Nanobody variants against a DUF4406 domain-containing protein from Eubacteriales

Target sequence: MTNTKNKLVYICHEFGGKQENADKVAELIKKLIKVYSNICFLSPHHATGFFYHDVKYDKGMEYCLTLLDMCDEMWVFGSKSMSKGCLIEKEYCRKYKIPIVEKG

Starting nanobody, numbered sequentially like the target: EVQLVESGGGLVQPGGSLRLSCTASGMIGFIYEMGWYRQAPGNQRELAATIYVFDTTEYADSVKGRFTISRDKNTVYLQMNSLKPEDTAVYYCHLESFDGDDDTRDYWGQGTQVTVSS

Co-folded model of the target and the binder:
């Protein structure tokens, strides 16, 4: 018996409204789907990030947290620094018991 | 401009209680944490208590069990019970906010004196 329901995983990665960070996440996900066939990865950079400069920061974060709230867990990528958006997302996960997986 | 308005300090006997409040106004950004630092004469400013954006709290070991921090929107409160002479200090409201992934802002109140003495 196979389980066909995918786990929905939120990608926590620095962004700052920069296309290079969205590109990094796109390439990351392309690699991840080769390894994890039962996971649907959600990129906030590509879902709401393309209008980062068109809304106030707090509104943009509100959208990201709305997406995160629907996910089964959050995977964090980044070896030495943590963006402010990721800090907020981590605090959200702690409050609402969304598992955080540190991937480095 | 962001302004932090503090109130609630004063003189109290050992074992007494005080409640501090701090209200932030202006173009604050996304509030990440609000809290209270204290500074006794001749000492460095130290954390007393802080509350993060989704209500996680942090306390200095010296005040755990006696101080309680809480937040309602842009106002933070510090309930200080069982006060000791060692708690005598100027208490400063602190707010850290983000207005971009690389744009951290720190704001400090003017400070309110708490004096615990017989």
């Amino acid at each position: 018996m196979t389980n066909t329901k995918n786990k929905l995983v939120y990608i926590c990665h620095e962004f700052g409204g920069k296309q290079e960070n969205a590109d990094k996440v796109a390439e990351l996900i392309k690699k991840l789907i080769k390894v994890y066939s039962n996971i649907c990865f959600l990129s906030p950079h590509h879902a709401t990030g393309f209008f980062y400069h068109d809304v106030k920061y707090d509104k943009g974060m509100e959208y990201c947290l709305t997406l995160l709230d629907m996910c089964d867990e959050m995977w964090v990528f980044g070896s030495k620094s943590m963006s402010k958006g990721c800090l907020i997302e981590k605090e959200y996960c702690r409050k609402y018991k969304i598992p955080i997986v540190e991937k480095g | 401009e962001v302004q932090l308005v503090e109130s609630g300090g004063g003189l109290v006997q050992p074992g007494g209680s005080l409640r501090l409040s701090c209200t932030a106004s202006g173009m604050i950004g996304f509030i990440y944490e609000m809290g209270w630092y204290r500074q006794a004469p001749g000492n460095q400013r130290e954390l007393a208590a802080t509350i993060y954006v989704f209500d996680t709290t942090e306390y200095a070991d010296s005040v755990k069990g006696r101080f309680t921090i809480s937040r309602d929107k842009n106002t933070v409160y510090l309930q200080m019970n069982s006060l000791k002479p060692e708690d005598t200090a100027v208490y400063y409201c602190h707010l850290e906010s983000f207005d971009g992934d690389d744009d951290t802002r720190d704001y400090w109140g003017q400070g309110t004196q708490v004096t615990v003495s017989s």

All structures and binding outcomes here are computed predictions rather than measurements.

Q: In the starting binder, the first reference, CDR2's F54 packs on target I88, E91, Y92 and K95. CDR3's D101 lies against target G16 and S83, hydrogen-bonding to Y52, Y57 and the backbone of G16 and G85. Is F54Y/D101Q worth pursuing for binding?

A: No, it is predicted to bind worse, and no reliable pose emerges. Glutamine is longer and uncharged, perhaps a poor fit among those backbone groups, but tyrosine's added hydroxyl could also be responsible.

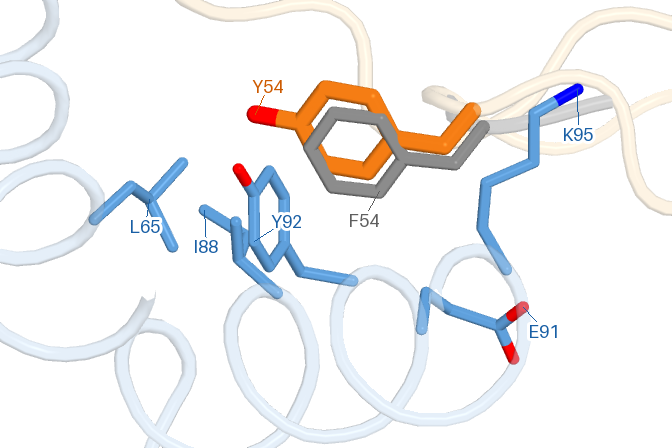
F54Y beside target L65, I88, E91, Y92 and K95, with the old side chain gray, the new one orange and target residues blue. In every panel, a dashed line is a polar contact in that particular model; a bond that most other predictions lack is treated as absent in the text.

Q: Binder F98, in CDR3, rests on target Y57, K84 and I88. Any binding benefit from F98L?

A: No predicted benefit, no harm, so the reference stays. Leucine keeps Y57 and K84 but loses I88. Binder Y32 shifts onto I88 and binder E96 forms a salt bridge with K84, which may compensate.

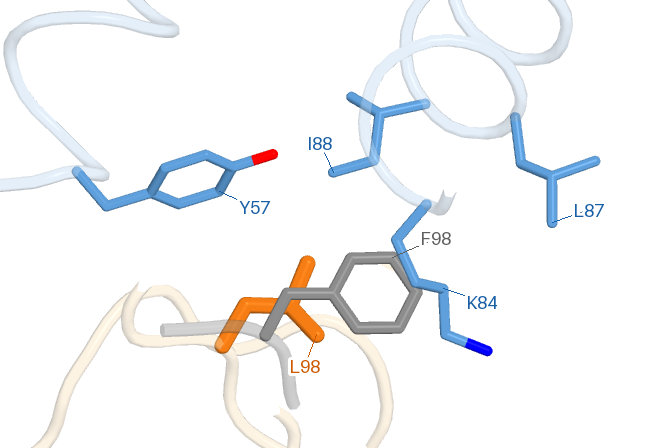
F98L with target Y57, K84, L87 and I88.

Q: Binder G100 grazes target Y52, Y57 and K84, next to the hydrogen-bonding D101. What's the verdict on G100F/D101Y?

A: Unfavourable, with weaker predicted binding and no dependable pose. Two large rings may crowd the loop, and the aspartate's carboxylate is lost too.

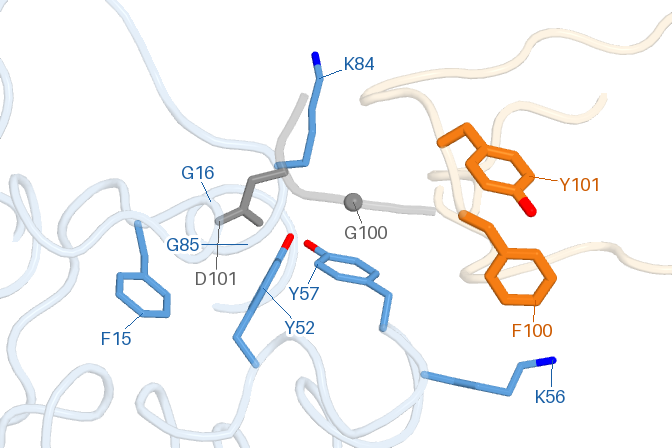
G100F/D101Y laid onto the reference pose, near target F15, G16, Y52, Y57 and K84.

Q: Binder T104, in CDR3, hydrogen-bonds to target K84. Would T104S strengthen the binder's grip?

A: Yes, predicted binding strengthens, and this variant becomes the reference. Serine only brushes K84, while binder Y52 now packs on target E91. Shedding a methyl group may let the loop settle, though the contacts offer no clear explanation.

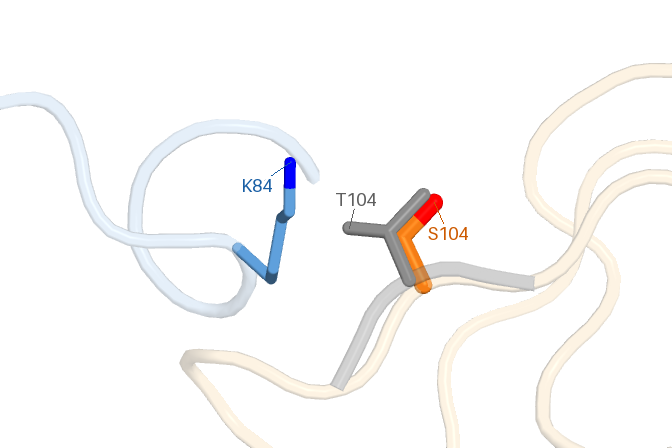
T104S beside target K84.

Q: In the binder's CDR1, G29 has no lasting contact and F30 packs on target Y57, D58, M61 and I88. Binder Y52 leans on target E91, and G100 skims the surface. Is G29S/F30Y/Y52L/G100D worth pursuing?

A: Yes, it is predicted to bind better, and all four changes carry forward. Y30 and L52 keep their predecessors' partners, S29 brushes target Y57 and D58, and D100 packs on Y57. Binder D102 gains target S83 and the K84 backbone, although D101 loses G16. Replacing glycines may steady the loops, but no single change can be credited.

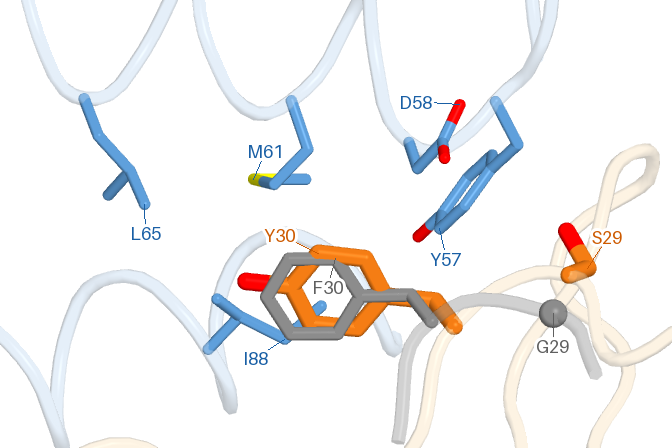
G29S/F30Y near target Y57, D58, M61, L65 and I88.

Q: Binder F98 now covers target Y57, K84, L87 and I88, while D99 only grazes Y57. Any binding benefit from F98L/D99I?

A: Neither benefit nor harm is predicted, and the reference stands. Leucine gives up L87 and I88, and I99 remains peripheral. Gains elsewhere, including a salt bridge from binder D55 to target K95, may offset the smaller side chain.

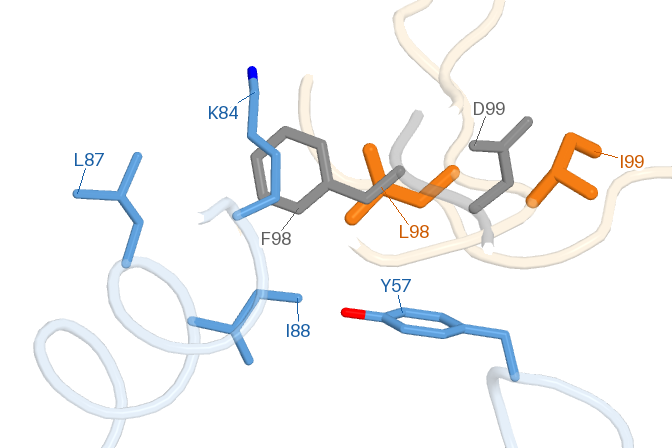
F98L/D99I near target Y57, K84, L87 and I88.

Q: Binder Y30 lies across target Y57, D58, M61 and I88, sharing Y57 and I88 with binder F98. What's the verdict on Y30S/F98Y?

A: Unfavourable, with much weaker predicted binding. S30 and Y98 both hydrogen-bond to target D58, but the packing at position 30 disappears and Y98 loses L87. Exposed hydrogen bonds probably cannot replace a ring covering this largely hydrophobic patch.

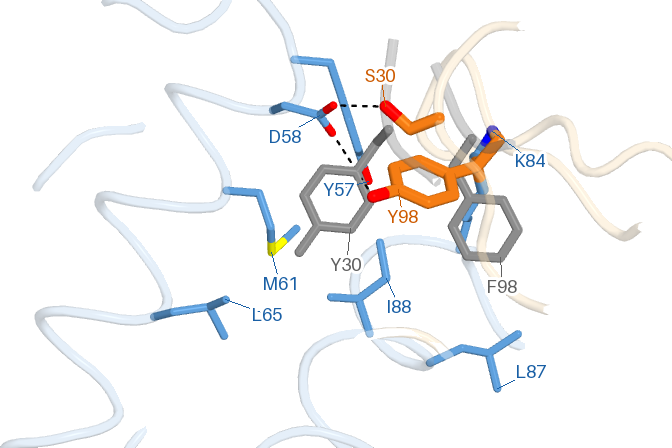
Y30S/F98Y with target Y57, D58, M61, K84, L87 and I88.

Q: Binder T56, in CDR2, is in light contact with target E91. Binder D102 packs on target S83 and hydrogen-bonds to the K84 backbone. Would T56S/D102L tighten the grip?

A: Yes, the modelled grip tightens, giving a new reference. S56 brushes target E91 and R94, and L102 lies against E14 and G16. Binder D101 gains backbone hydrogen bonds to target F15 and G16, and D55 pairs with K95. Removing a negative charge near E14 may help seat the loop, though T56S could contribute.

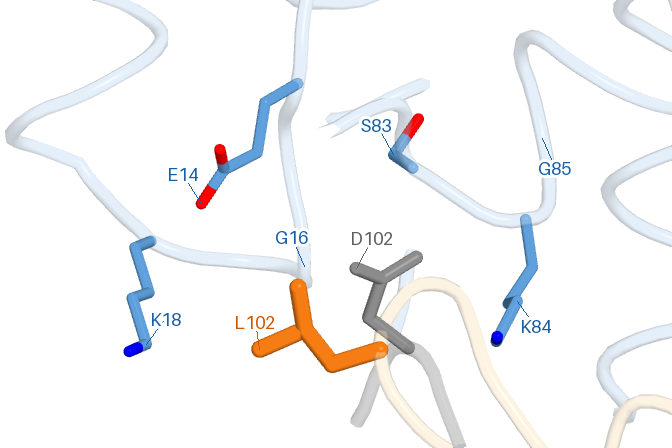
D102L among target E14, G16, K18, S83, K84 and G85.

Q: Binder F98 packs on target K84, L87 and I88. Binder D101 hydrogen-bonds to target Y52, S83 and the backbone of F15, G16, K84 and G85. Is F98I/D101N worth pursuing?

A: No, it is predicted to bind far worse, with no trustworthy pose. Asparagine keeps aspartate's size but trades an acceptor oxygen for a donor, a likely mismatch for backbone NH groups. Branched isoleucine may also fit poorly.

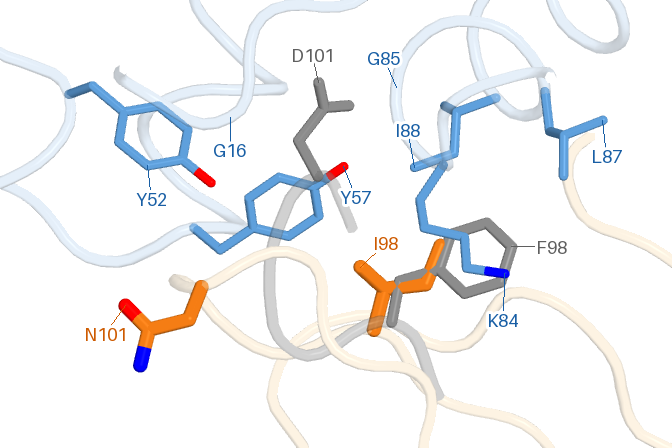
F98I/D101N laid onto the reference pose, near target G16, Y52, K84, G85, L87 and I88.

Q: Binder F54 sits against target L65, E91, Y92 and K95, and D101 holds its backbone hydrogen bonds. Any binding benefit from F54L/D101E?

A: None. It's a large predicted liability, and the pose is unresolved. Glutamate keeps the charge but may overshoot the site, while leucine lacks a flat face to lay against Y92. Either could account for the drop.

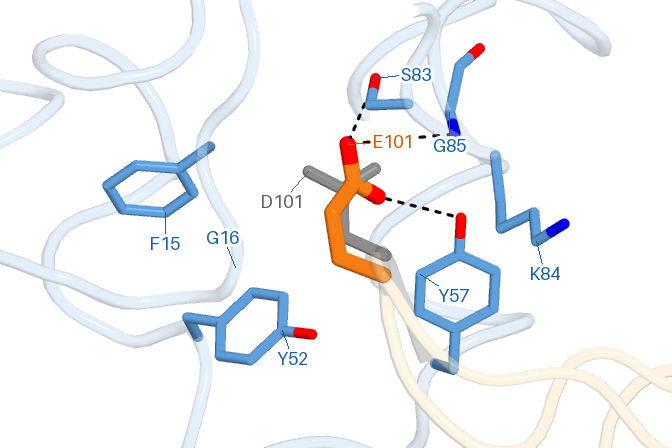
D101E with target F15, G16, Y52, S83, K84 and G85.

Q: Binder Y32, in CDR1, packs on target L87, I88 and E91, and binder L52 also meets E91. What's the verdict on Y32F/L52R?

A: Neutral. Predicted binding is about the same, so neither change is kept. F32 retains the same partners, suggesting the hydroxyl is dispensable. R52 adds a salt bridge to E91, but binder Y30 loses target M61, and the charge pair may merely repay the cost of shedding water.

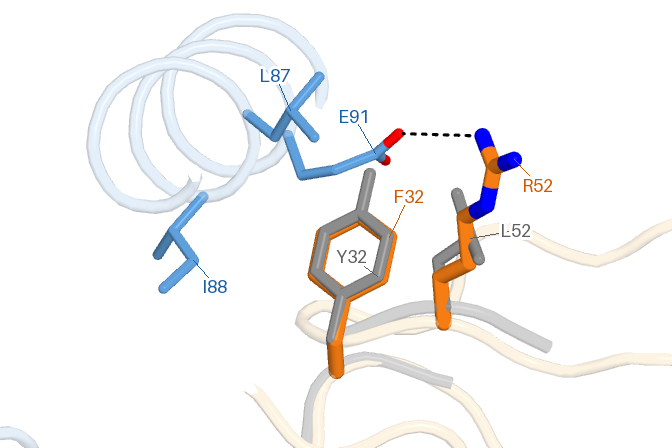
Y32F/L52R against target L87, I88 and E91.

Q: Binder V53 contacts target E91, beside F54 on its patch around Y92. Binder D99 grazes target Y57, and L102 lies on E14 and G16. Would V53R/F54Q/D99V/L102M strengthen the grip?

A: No, the predicted grip weakens sharply, and no convincing pose is found. Losing F54's ring is a plausible cause, as is placing arginine near target R94 and K95, but four simultaneous changes leave this open.

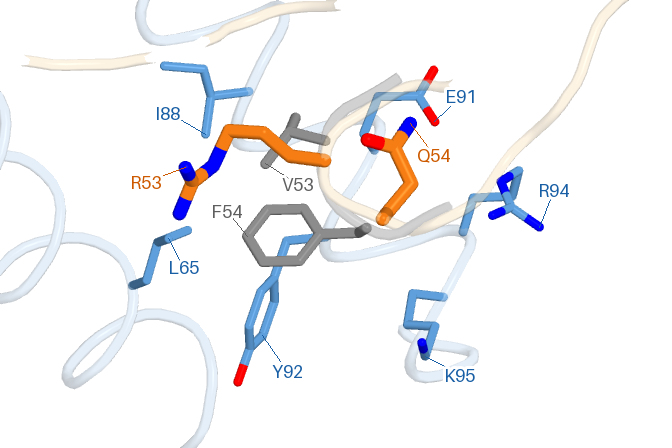
V53R/F54Q laid onto the reference pose, near target L65, I88, E91, Y92, R94 and K95.

Q: Again binder F54 packs on target L65, E91, Y92 and K95, and D99 hardly reaches Y57. Is F54H/D99S worth pursuing?

A: No, computed binding is far worse. The binder adopts a different pose, with H54 on target V35 and Y36 and S99 making no lasting contact. Since D99 touches so little, the likelier cause is that histidine is too small and polar for the original patch.

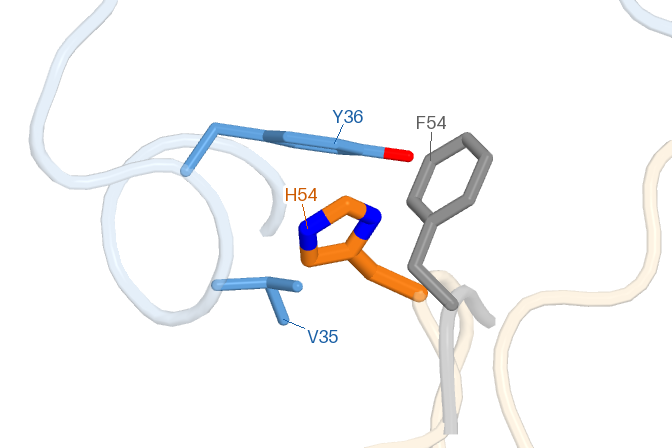
F54H near target V35 and Y36, with the reference binder laid onto the variant's pose.

Q: Binder Y32 spans target L87, I88 and E91. Any binding benefit from Y32K?

A: None. This change alone is a severe predicted liability and leaves no reliable pose. Lysine could in principle pair with E91, but it puts a flexible, charged chain over L87 and I88. With phenylalanine tolerated earlier, the ring seems to be what matters.

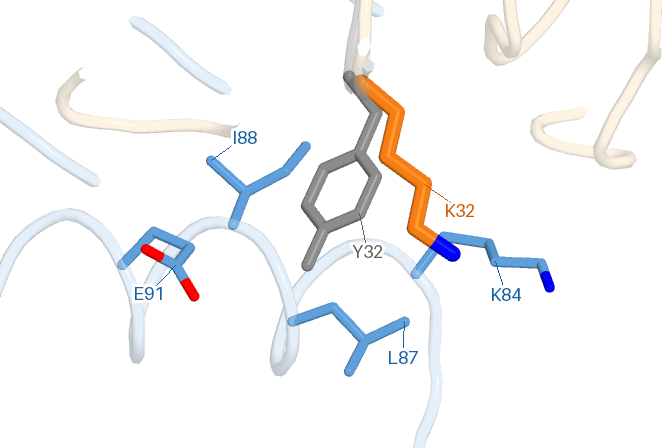
Y32K laid onto the reference pose, beside target K84, L87, I88 and E91.

Q: Binder S56 lightly touches target E91 and R94, and S104 does the same with K84. What's the verdict on S56R/S104R?

A: Unfavourable, with much weaker predicted binding and no settled pose. Each arginine brings bulk and positive charge near a basic target residue, so crowding or repulsion is plausible at either position.

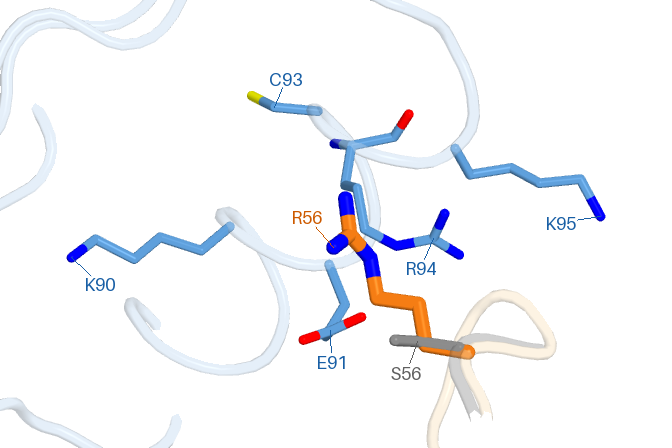
S56R laid onto the reference pose, near target K90, E91, R94 and K95.

Q: Binder D100 skims target Y52, Y57 and K84, while D101 bonds to the backbone around G16 and G85. Would D100W/D101G improve the grip?

A: No, the modelled grip is far weaker. W100 packs on target F15, Y52, Y57 and G60 and hydrogen-bonds to the V55 backbone, but G101 merely brushes G16. Even broad new packing apparently cannot replace the aspartate's hydrogen bonds.

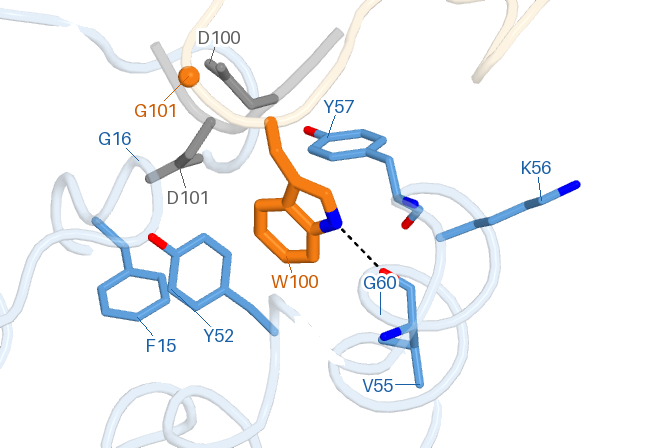
D100W/D101G near target F15, G16, Y52, V55, Y57 and G60, with the reference binder laid onto the variant's pose.

Q: Binder F98 rests on target K84, L87 and I88, with S104 just touching K84. Is F98L/S104P worth pursuing?

A: No, it is expected to bind far worse, and its pose is uncertain. F98L was tolerated in earlier references, so suspicion falls on proline, which restricts the backbone and may distort CDR3.

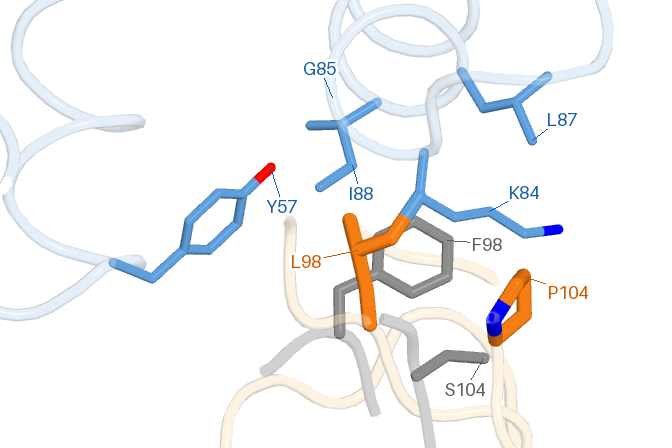
F98L/S104P near target Y57, K84, G85, L87 and I88.

Q: In the binder's CDR3, D99 grazes target Y57 and R105 makes no persistent contact. Any binding benefit from D99V/R105I?

A: Yes, a predicted benefit, and both changes are kept. V99 still only grazes Y57 and I105 stays clear of the target, so contacts don't explain the gain. These branched residues might favour the loop's bound shape.

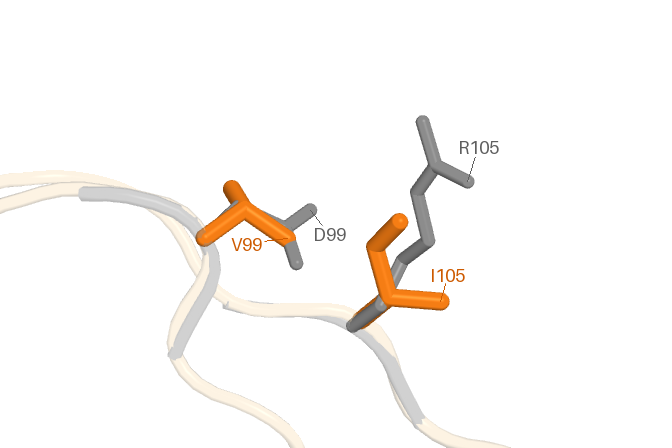
D99V/R105I, with no target residue near enough to draw.

That variant is the best overall, carrying G29S/F30Y/Y52L/T56S/D99V/G100D/D102L/T104S/R105I. It is predicted to bind far better than the starting nanobody, with moderate confidence in the interface.

Final sequence: EVQLVESGGGLVQPGGSLRLSCTASGMISYIYEMGWYRQAPGNQRELAATILVFDSTEYADSVKGRFTISRDKNTVYLQMNSLKPEDTAVYYCHLESFVDDLDSIDYWGQGTQVTVSS

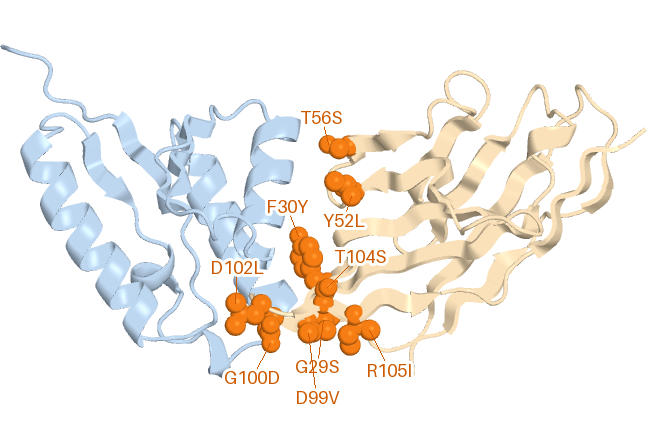
The final complex, with the target pale blue, the binder pale orange and side chains that differ from the start as orange spheres.

For this target, the predictions favour aromatic cover over the helices: binder Y30 on target Y57, M61 and I88, tyrosine or phenylalanine at binder 32 on L87, I88 and E91, and binder F54 on L65, Y92 and K95. Binder 98 suits a hydrophobic side chain against K84, with phenylalanine retained and leucine sometimes tolerated. They also favour aspartate at binder 101, bonding to the backbone of target F15, G16 and G85. Every variant replacing F54 or D101 fares worse, although each carries other changes too.

Around that core, the predictions favour binder D55 paired with target K95, small serines at binder 56 and 104, and leucine at 102. They disfavour lysine at binder 32 and, less certainly, serine at 30, arginine at 56 or 104, proline at 104, and giving up a central ring or the aspartate for new contacts nearby.